Designing a minibinder for an Aquificales antioxidant protein

The target is the alkyl hydroperoxide reductase subunit C/thiol specific antioxidant domain-containing protein from Aquificales.

Target sequence: MITKVGSQAPYFEFLDGIKGKNFYDLKQKYHIVIYKAKDDRLEEYEEEFEKANVKLIDYVQITTKNFLEQFGLDENGDFIILIDQYGTVQYVSNKVPSFNEIMNLISFAEDEGCCAL

Starting minibinder: SAHEEAEEQFERALPKLSPKNRRRFYRRKRKLDRVAARGLLAVRKSNLSEELKERLEDLIKAEYIPALREAIEDARRVHEREQAQQ

Backbone model:
Amino acid sequence: MITKVGSQAPYFEFLDGIKGKNFYDLKQKYHIVIYKAKDDRLEEYEEEFEKANVKLIDYVQITTKNFLEQFGLDENGDFIILIDQYGTVQYVSNKVPSFNEIMNLISFAEDEGCCAL
Amino acid sequence: SAHEEAEEQFERALPKLSPKNRRRFYRRKRKLDRVAARGLLAVRKSNLSEELKERLEDLIKAEYIPALREAIEDARRVHEREQAQQ
């Protein structure tokens, strides 16, 4: 079954540095961006994401097996998944948007409330 | 743990660093985090014994912690130097 925009994100675990954390450590606190990209353009905005309560997670940090299969995504390609602070998937794509586009997506989700779309 | 507390204290100091110093620190930390994550995941995915996996994970952590401390110390030295020039 493929996770769709508007549904609850599946459970996942990740490494934050060397410390194991999970989806519930972030829920109700942060927007979550999970991504894979060939460049570091999003990482240039680490501080800006932190100020906006956005947790930026490189896919290499994800420890949950078969996580991408639940989104129909290929680990050999680039992607992004945006999950709002209520755990709802807001955006899934095989193209990584710019920082400004990501912030626009987050702003739209906040204006519509947690469960829009 | 003591290294976690030192990291938390430094995180509270981050806004006081110059923008260039703070961005340099974030880049260094991100690189350290990636190397550690790749190593830990490779160990977890391996077919090595659980005992050997634990030892390798401990080695990865033992390299990460002092490297992060060095990055923190370097950022603090730059900050102090910049403050002294003001």

All structures and binding outcomes here are computed predictions, not measurements.

1. R34N/K61M swaps binder Arg34 in helix 2, salt-bridged to target Asp40, Glu43 and Asp58, and binder Lys61 in helix 3, resting on target Ile18. Is stronger binding predicted? No, it weakens, and the start remains the best design so far. No reliable pose emerges, but losing positive charge beside an acidic cluster is a plausible cause.

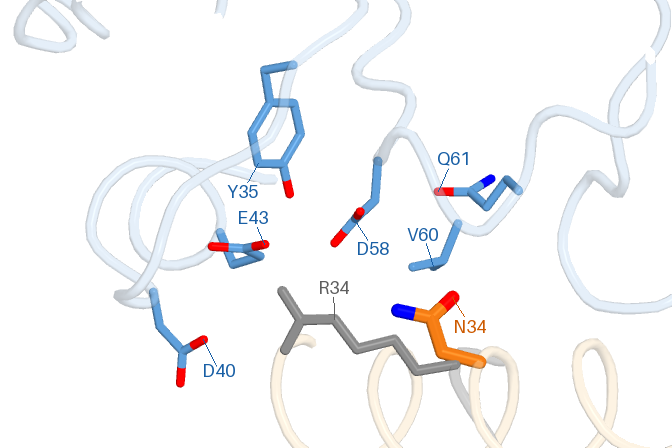
R34N near target Asp40, Glu43 and Asp58, with the old side chain gray, the new one orange and target residues blue. Throughout, dashed lines are the polar contacts of just the one model drawn; only those that persist from model to model count as bonds in the text.

2. L40S/K61L changes binder Leu40 in helix 2, lying against target Leu15 and Ile18, and binder Lys61, also against Ile18. Does the modelled hold strengthen? No, it gets much weaker. The binder's placement is uncertain, though small, polar serine probably covers this hydrophobic patch poorly.

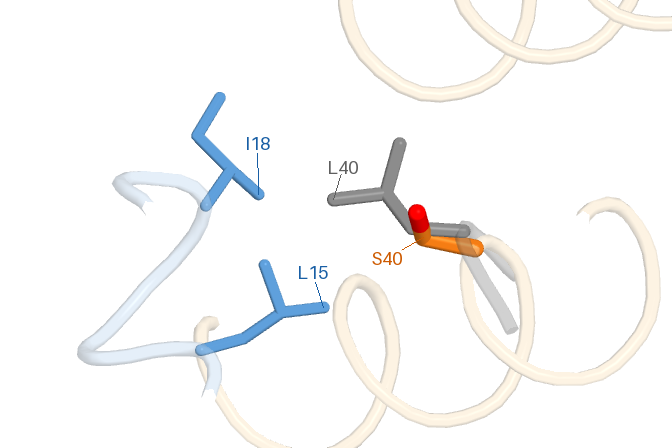
L40S beside target Leu15 and Ile18.

3. R30N/R38Y alters binder helix 2, where Arg30 touches target Glu43 and pairs with target Glu46, and Arg38 leans on target Val60. Is the prediction stronger, weaker or unchanged? Much weaker, with no dependable pose. Neutral replacements presumably attract this acidic surface less.

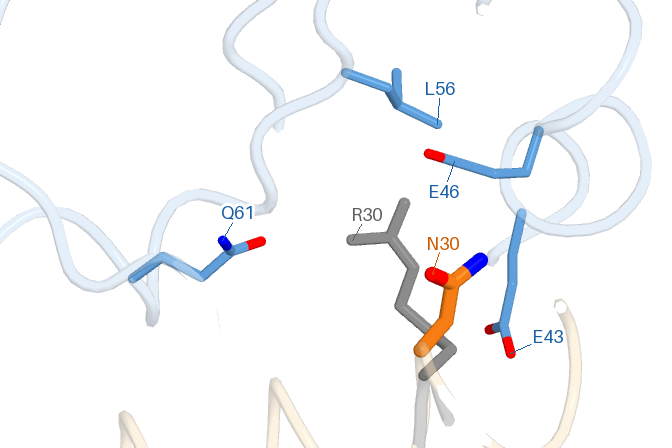
R30N near target Glu43, Glu46, Leu56 and Gln61.

4. R27P/R34D/L40I changes the binder's Arg27, which grazes target Glu44, its Arg34 at the acidic cluster and its Leu40 on the hydrophobic patch. Does this hurt predicted binding? Yes, badly. The pose is unresolved, but proline could disrupt helix 2, and aspartate could repel the target's acids.

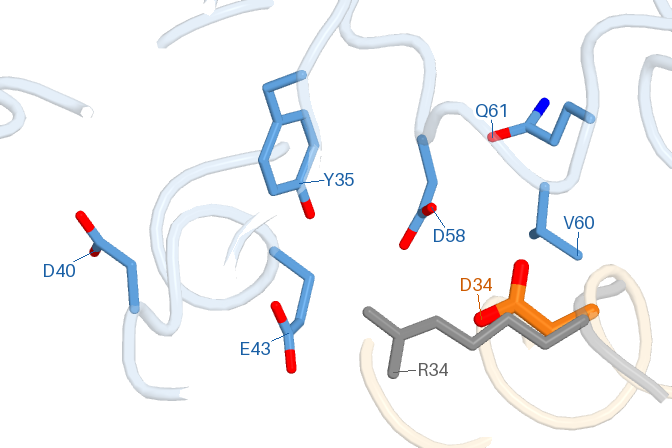
R34D near target Asp40, Glu43 and Asp58.

5. R30N/R34Y replaces the binder arginines that together bridge to target Asp40, Glu43, Glu46 and Asp58. Would you expect a less stable complex? Yes, it is likely far less stable. No trustworthy pose remains, perhaps because neither asparagine nor tyrosine can form a salt bridge here.

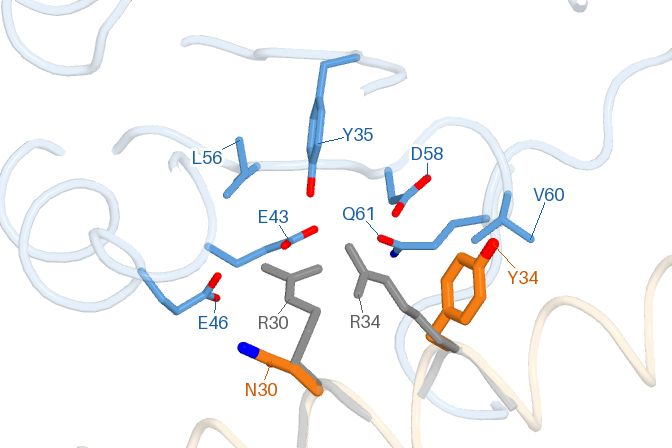
R30N/R34Y laid onto the earlier design's pose, near target Glu43, Glu46 and Asp58.

6. E4Y/R44N swaps binder Glu4 in helix 1, brushing target Lys19, and binder Arg44 in helix 2, brushing target Leu15 and Thr63. Is this candidate predicted to attach better? No, less well, and its position is uncertain. Such faint original contacts do not explain the loss.

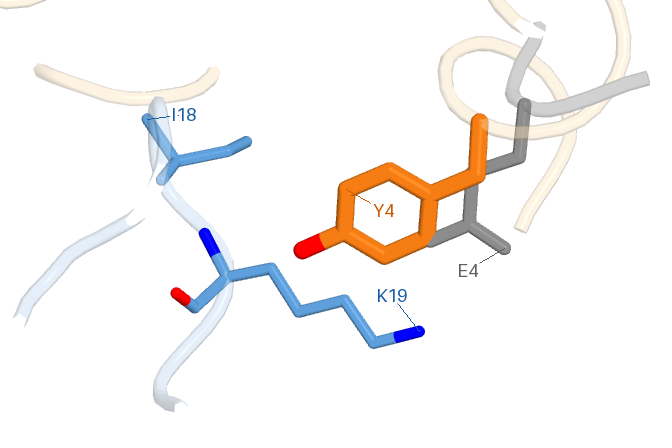
E4Y beside target Ile18 and Lys19.

7. E4W/R38D changes binder Glu4, just reaching target Lys19, and binder Arg38, against target Val60. Does stronger computed binding result? No, it weakens, without a reliable pose. Reversing a positive charge may be unfavorable near so acidic a surface, though the tryptophan could also contribute.

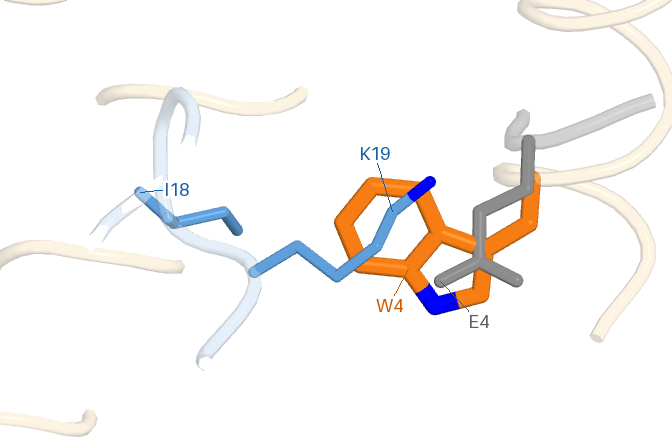
E4W beside target Ile18 and Lys19.

8. R22N/Y64T replaces binder Arg22 in helix 2, salt-bridged to target Glu47, and binder Tyr64 in helix 3, against target Ile18. Does the predicted grip tighten? No, it loosens greatly. New contacts cannot be assigned, but a charge pair and a broad packing surface are probably lost together.

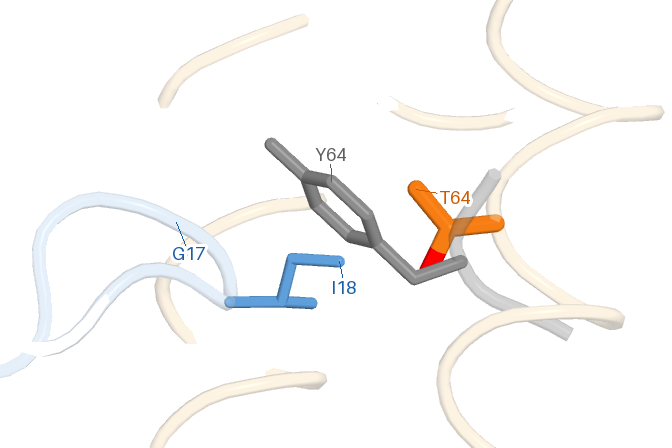
Y64T beside target Gly17 and Ile18.

9. R23Y/Y26N/R44L alters binder helix 2. Its Arg23 skims target Glu44 and Glu48, its Tyr26 touches target Glu46 and hydrogen-bonds to Glu50, and its Arg44 skims target Leu15 and Thr63. Is the modelled binder stronger, weaker or unchanged? Much weaker, with no settled placement. Asparagine may be too short to replace the tyrosine's contacts.

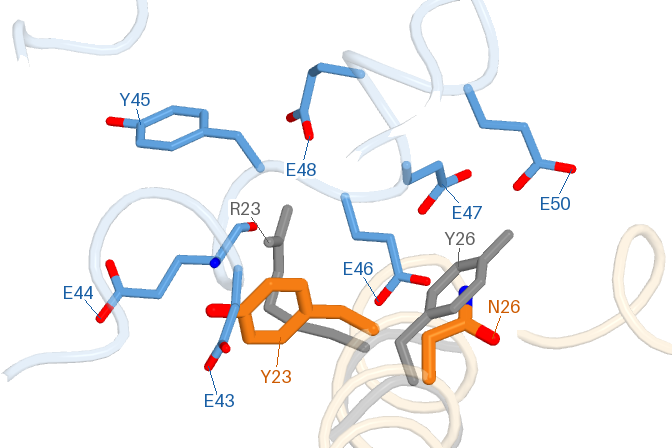
R23Y/Y26N near target Glu44, Glu46, Glu48 and Glu50.

10. E4D/R22P/R34V changes the binder's Glu4, near target Lys19, and its arginines paired with target Glu47 and the acidic cluster. Does predicted binding suffer? Yes, it does. Binder Asp4 has no steady contact, Pro22 grazes target Glu47, and Val34 grazes target Asp58, Val60 and Gln61. New packing by binder Arg30 and Ala37 apparently cannot repay the lost salt bridges.

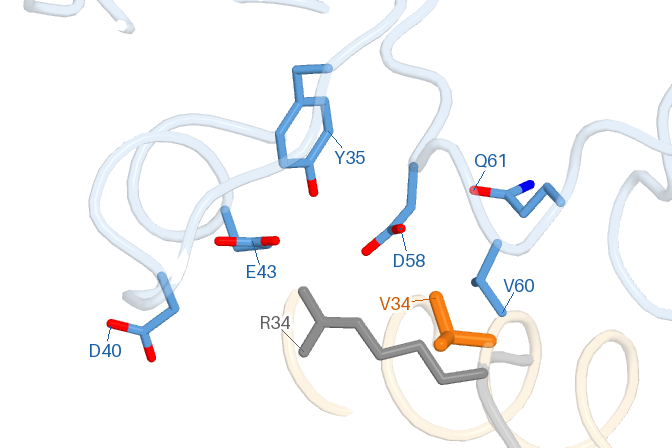
R34V near target Asp58, Val60 and Gln61.

11. R44A/Y64R replaces binder Arg44, lightly touching target Leu15 and Thr63, and binder Tyr64, on target Ile18. Would you expect this to destabilise the complex? Yes, the predicted loss is large. The pose is unclear, but charged arginine probably suits isoleucine less than an aromatic ring does.

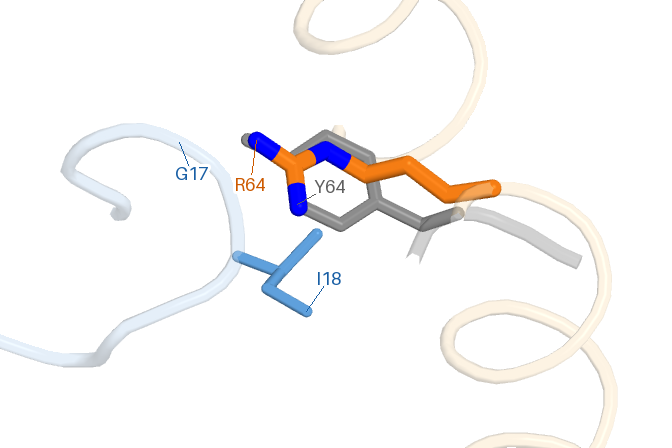
Y64R beside target Gly17 and Ile18.

12. R22W/Y26H/R44H changes the binder's Arg22, paired with target Glu47, its Tyr26, contacting target Glu46 and Glu50, and its Arg44, grazing target Leu15 and Thr63. Is attachment predicted to improve? No, it is far poorer, with no credible pose. The lost charge pair and shorter ring at position 26 may both matter.

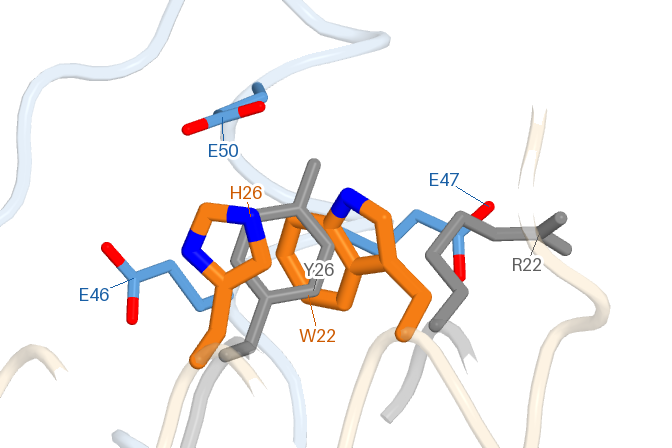
R22W/Y26H near target Glu46, Glu47 and Glu50.

13. F10Y/L41I/I65Q swaps binder Phe10 in helix 1, without steady contact, binder Leu41 in helix 2, on target Thr63, and binder Ile65 in helix 3, on target Ile18. Is stronger binding predicted? Yes, and this becomes the best design so far. Binder Ile41 reaches target Leu15 as well as Thr63, while binder Gln65 keeps its contact and Tyr10 makes none. Binder Ala37 also meets target Leu15, and binder Glu7 pairs with target Lys19. Fuller coverage of the leucine may help, though no swap is isolated.

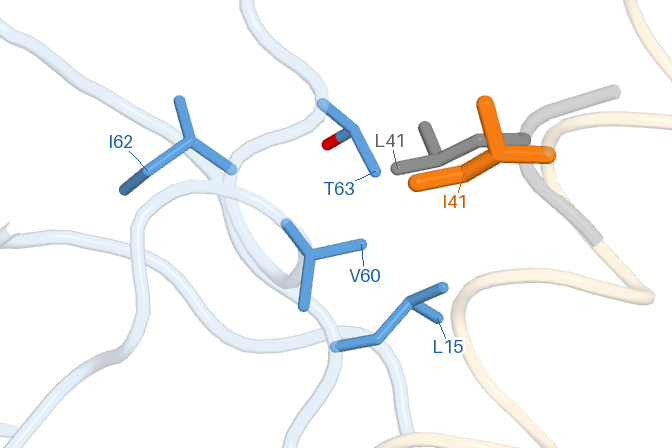
L41I beside target Leu15 and Thr63.

14. Y26R/I41L replaces binder Tyr26, now against target Glu46, Glu47 and Glu50, and binder Ile41, against target Leu15 and Thr63. Does the modelled hold strengthen? No, it stays roughly level, and neither swap is kept. Binder Arg26 forms salt bridges to those glutamates, but binder Leu41 loses target Leu15, and contacts fade elsewhere. Gains and losses may cancel.

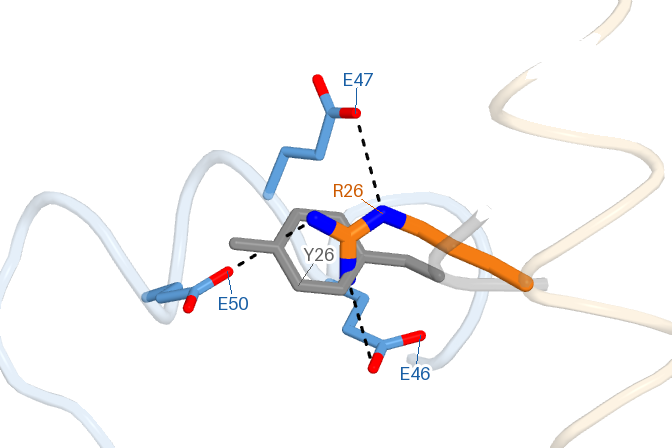
Y26R near target Glu46, Glu47 and Glu50.

15. E11Y/R28A changes the binder's Glu11 in helix 1 and Arg28 in helix 2, neither steadily touching the target. Is the prediction stronger, weaker or unchanged? Much stronger, and both swaps carry forward. Binder Tyr11 brushes target Glu50 and binder His3 settles on target Ile18, while the binder's Glu7 bridge and Gln65 packing lapse. These contacts hardly explain so large a gain, though removing an acid near target Glu50 may ease repulsion.

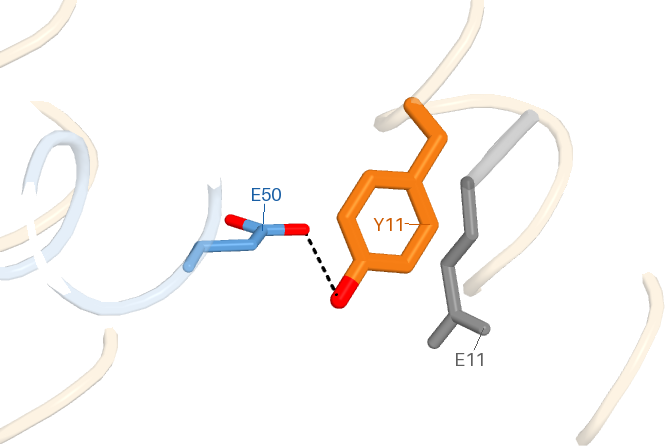
E11Y beside target Glu50.

16. E4Y/L40Y swaps binder Glu4, now without steady contact, and binder Leu40, on target Leu15 and Ile18. Does this hurt computed binding? Yes, so the candidate is dropped. Binder Tyr4 meets target Lys19, and binder Tyr40 keeps target Leu15 but trades Ile18 for Thr63. Binder His3 also leaves target Ile18, suggesting that the bulkier rings shift the fit.

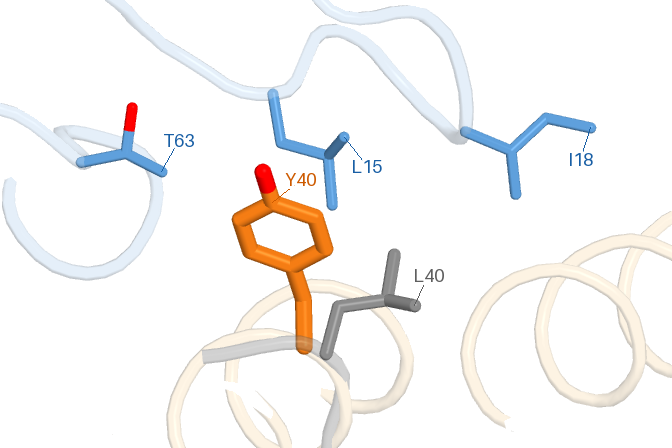
L40Y near target Leu15, Ile18 and Thr63.

17. H3Q/D33Q/K61E changes binder His3 and Lys61, both on target Ile18, and binder Asp33 in helix 2, on target Gly17. Would you expect a destabilised complex? Yes, it is likely much less stable. No reliable pose emerges, but disturbed packing around this target loop could be responsible.

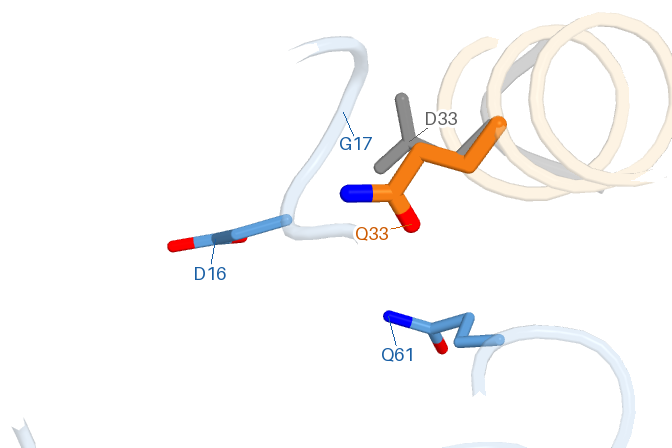
D33Q near target Asp16, Gly17 and Gln61.

18. L52E/Q65I alters binder helix 3, where Leu52 has no steady contact and Gln65 only grazes target Ile18. Is this candidate predicted to attach better? Yes, and it becomes the best design so far. The binder's restored Ile65 presses against target Ile18, a plausible hydrophobic gain, although binder Glu52 could help without touching. Binder His3 and Glu7 also engage target Lys19, and binder Ala37 meets target Gln61.

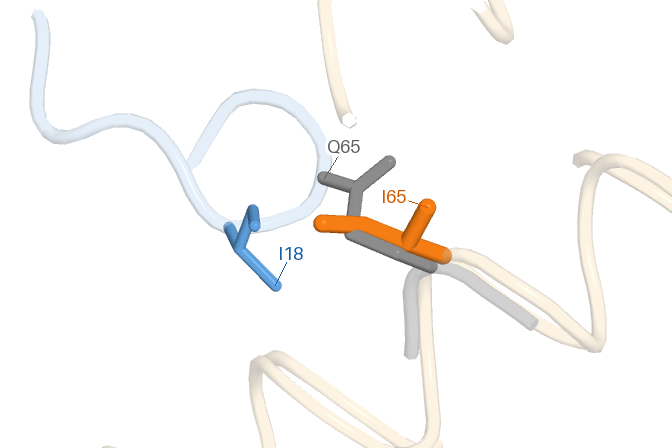
Q65I beside target Ile18.

19. R30L/I41M replaces binder Ile41, on target Leu15 and Thr63, and binder Arg30. That arginine touches target Glu43 and Leu56, pairs with Glu46, and hydrogen-bonds to Gln61 and the Leu56 backbone. Is stronger binding predicted? No, it weakens sharply. Binder Leu30 merely rests against target Glu43 and Glu46, binder Met41 loses target Leu15, and binder Glu7 and Arg23 lose salt bridges. Leucine's inability to make polar bonds probably contributes.

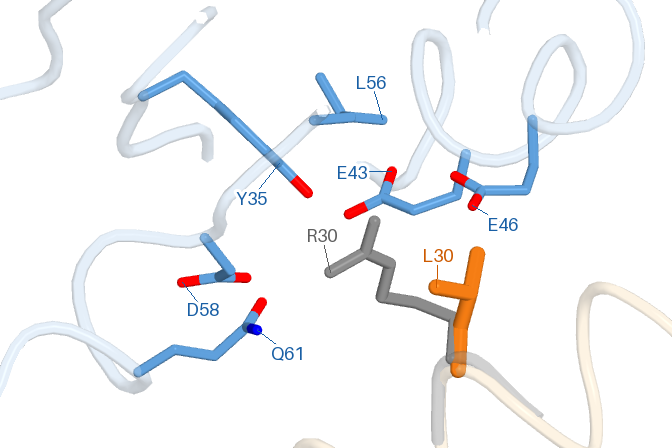
R30L near target Glu43, Glu46, Leu56 and Gln61.

The overall best is candidate 18, which carries F10Y/E11Y/R28A/L41I/L52E and is predicted to bind far better than the start.

Final sequence: SAHEEAEEQYYRALPKLSPKNRRRFYRAKRKLDRVAARGLIAVRKSNLSEEEKERLEDLIKAEYIPALREAIEDARRVHEREQAQQ

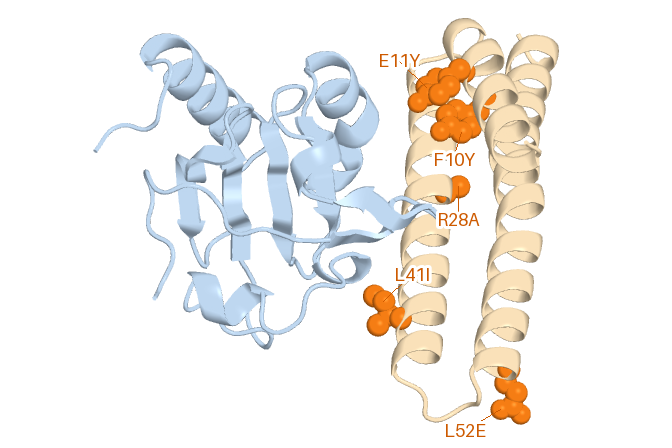
The final complex, with the target pale blue, the binder pale orange and side chains that differ from the start as orange spheres.

The predictions favor arginines along binder helix 2, facing the target's acids: position 22 for target Glu47, 23 and 27 for Glu44, 30 for Glu46, and 34 for Glu43 and Asp58. Binder tyrosines at 11 and 26 hydrogen-bond to target Glu50, though arginine may also serve at 26.

They also favor close packing over target Leu15 and Ile18, supplied by the binder's nonpolar Ala37, Leu40, Ile41 and Ile65, the rings of its His3 and Tyr64, and its long Lys61. They disfavor candidates that remove the charge at binder positions 22, 30 or 34, put serine or tyrosine at 40, or give up the ring at 64. Because the swaps come in groups, each single-position preference remains an inference.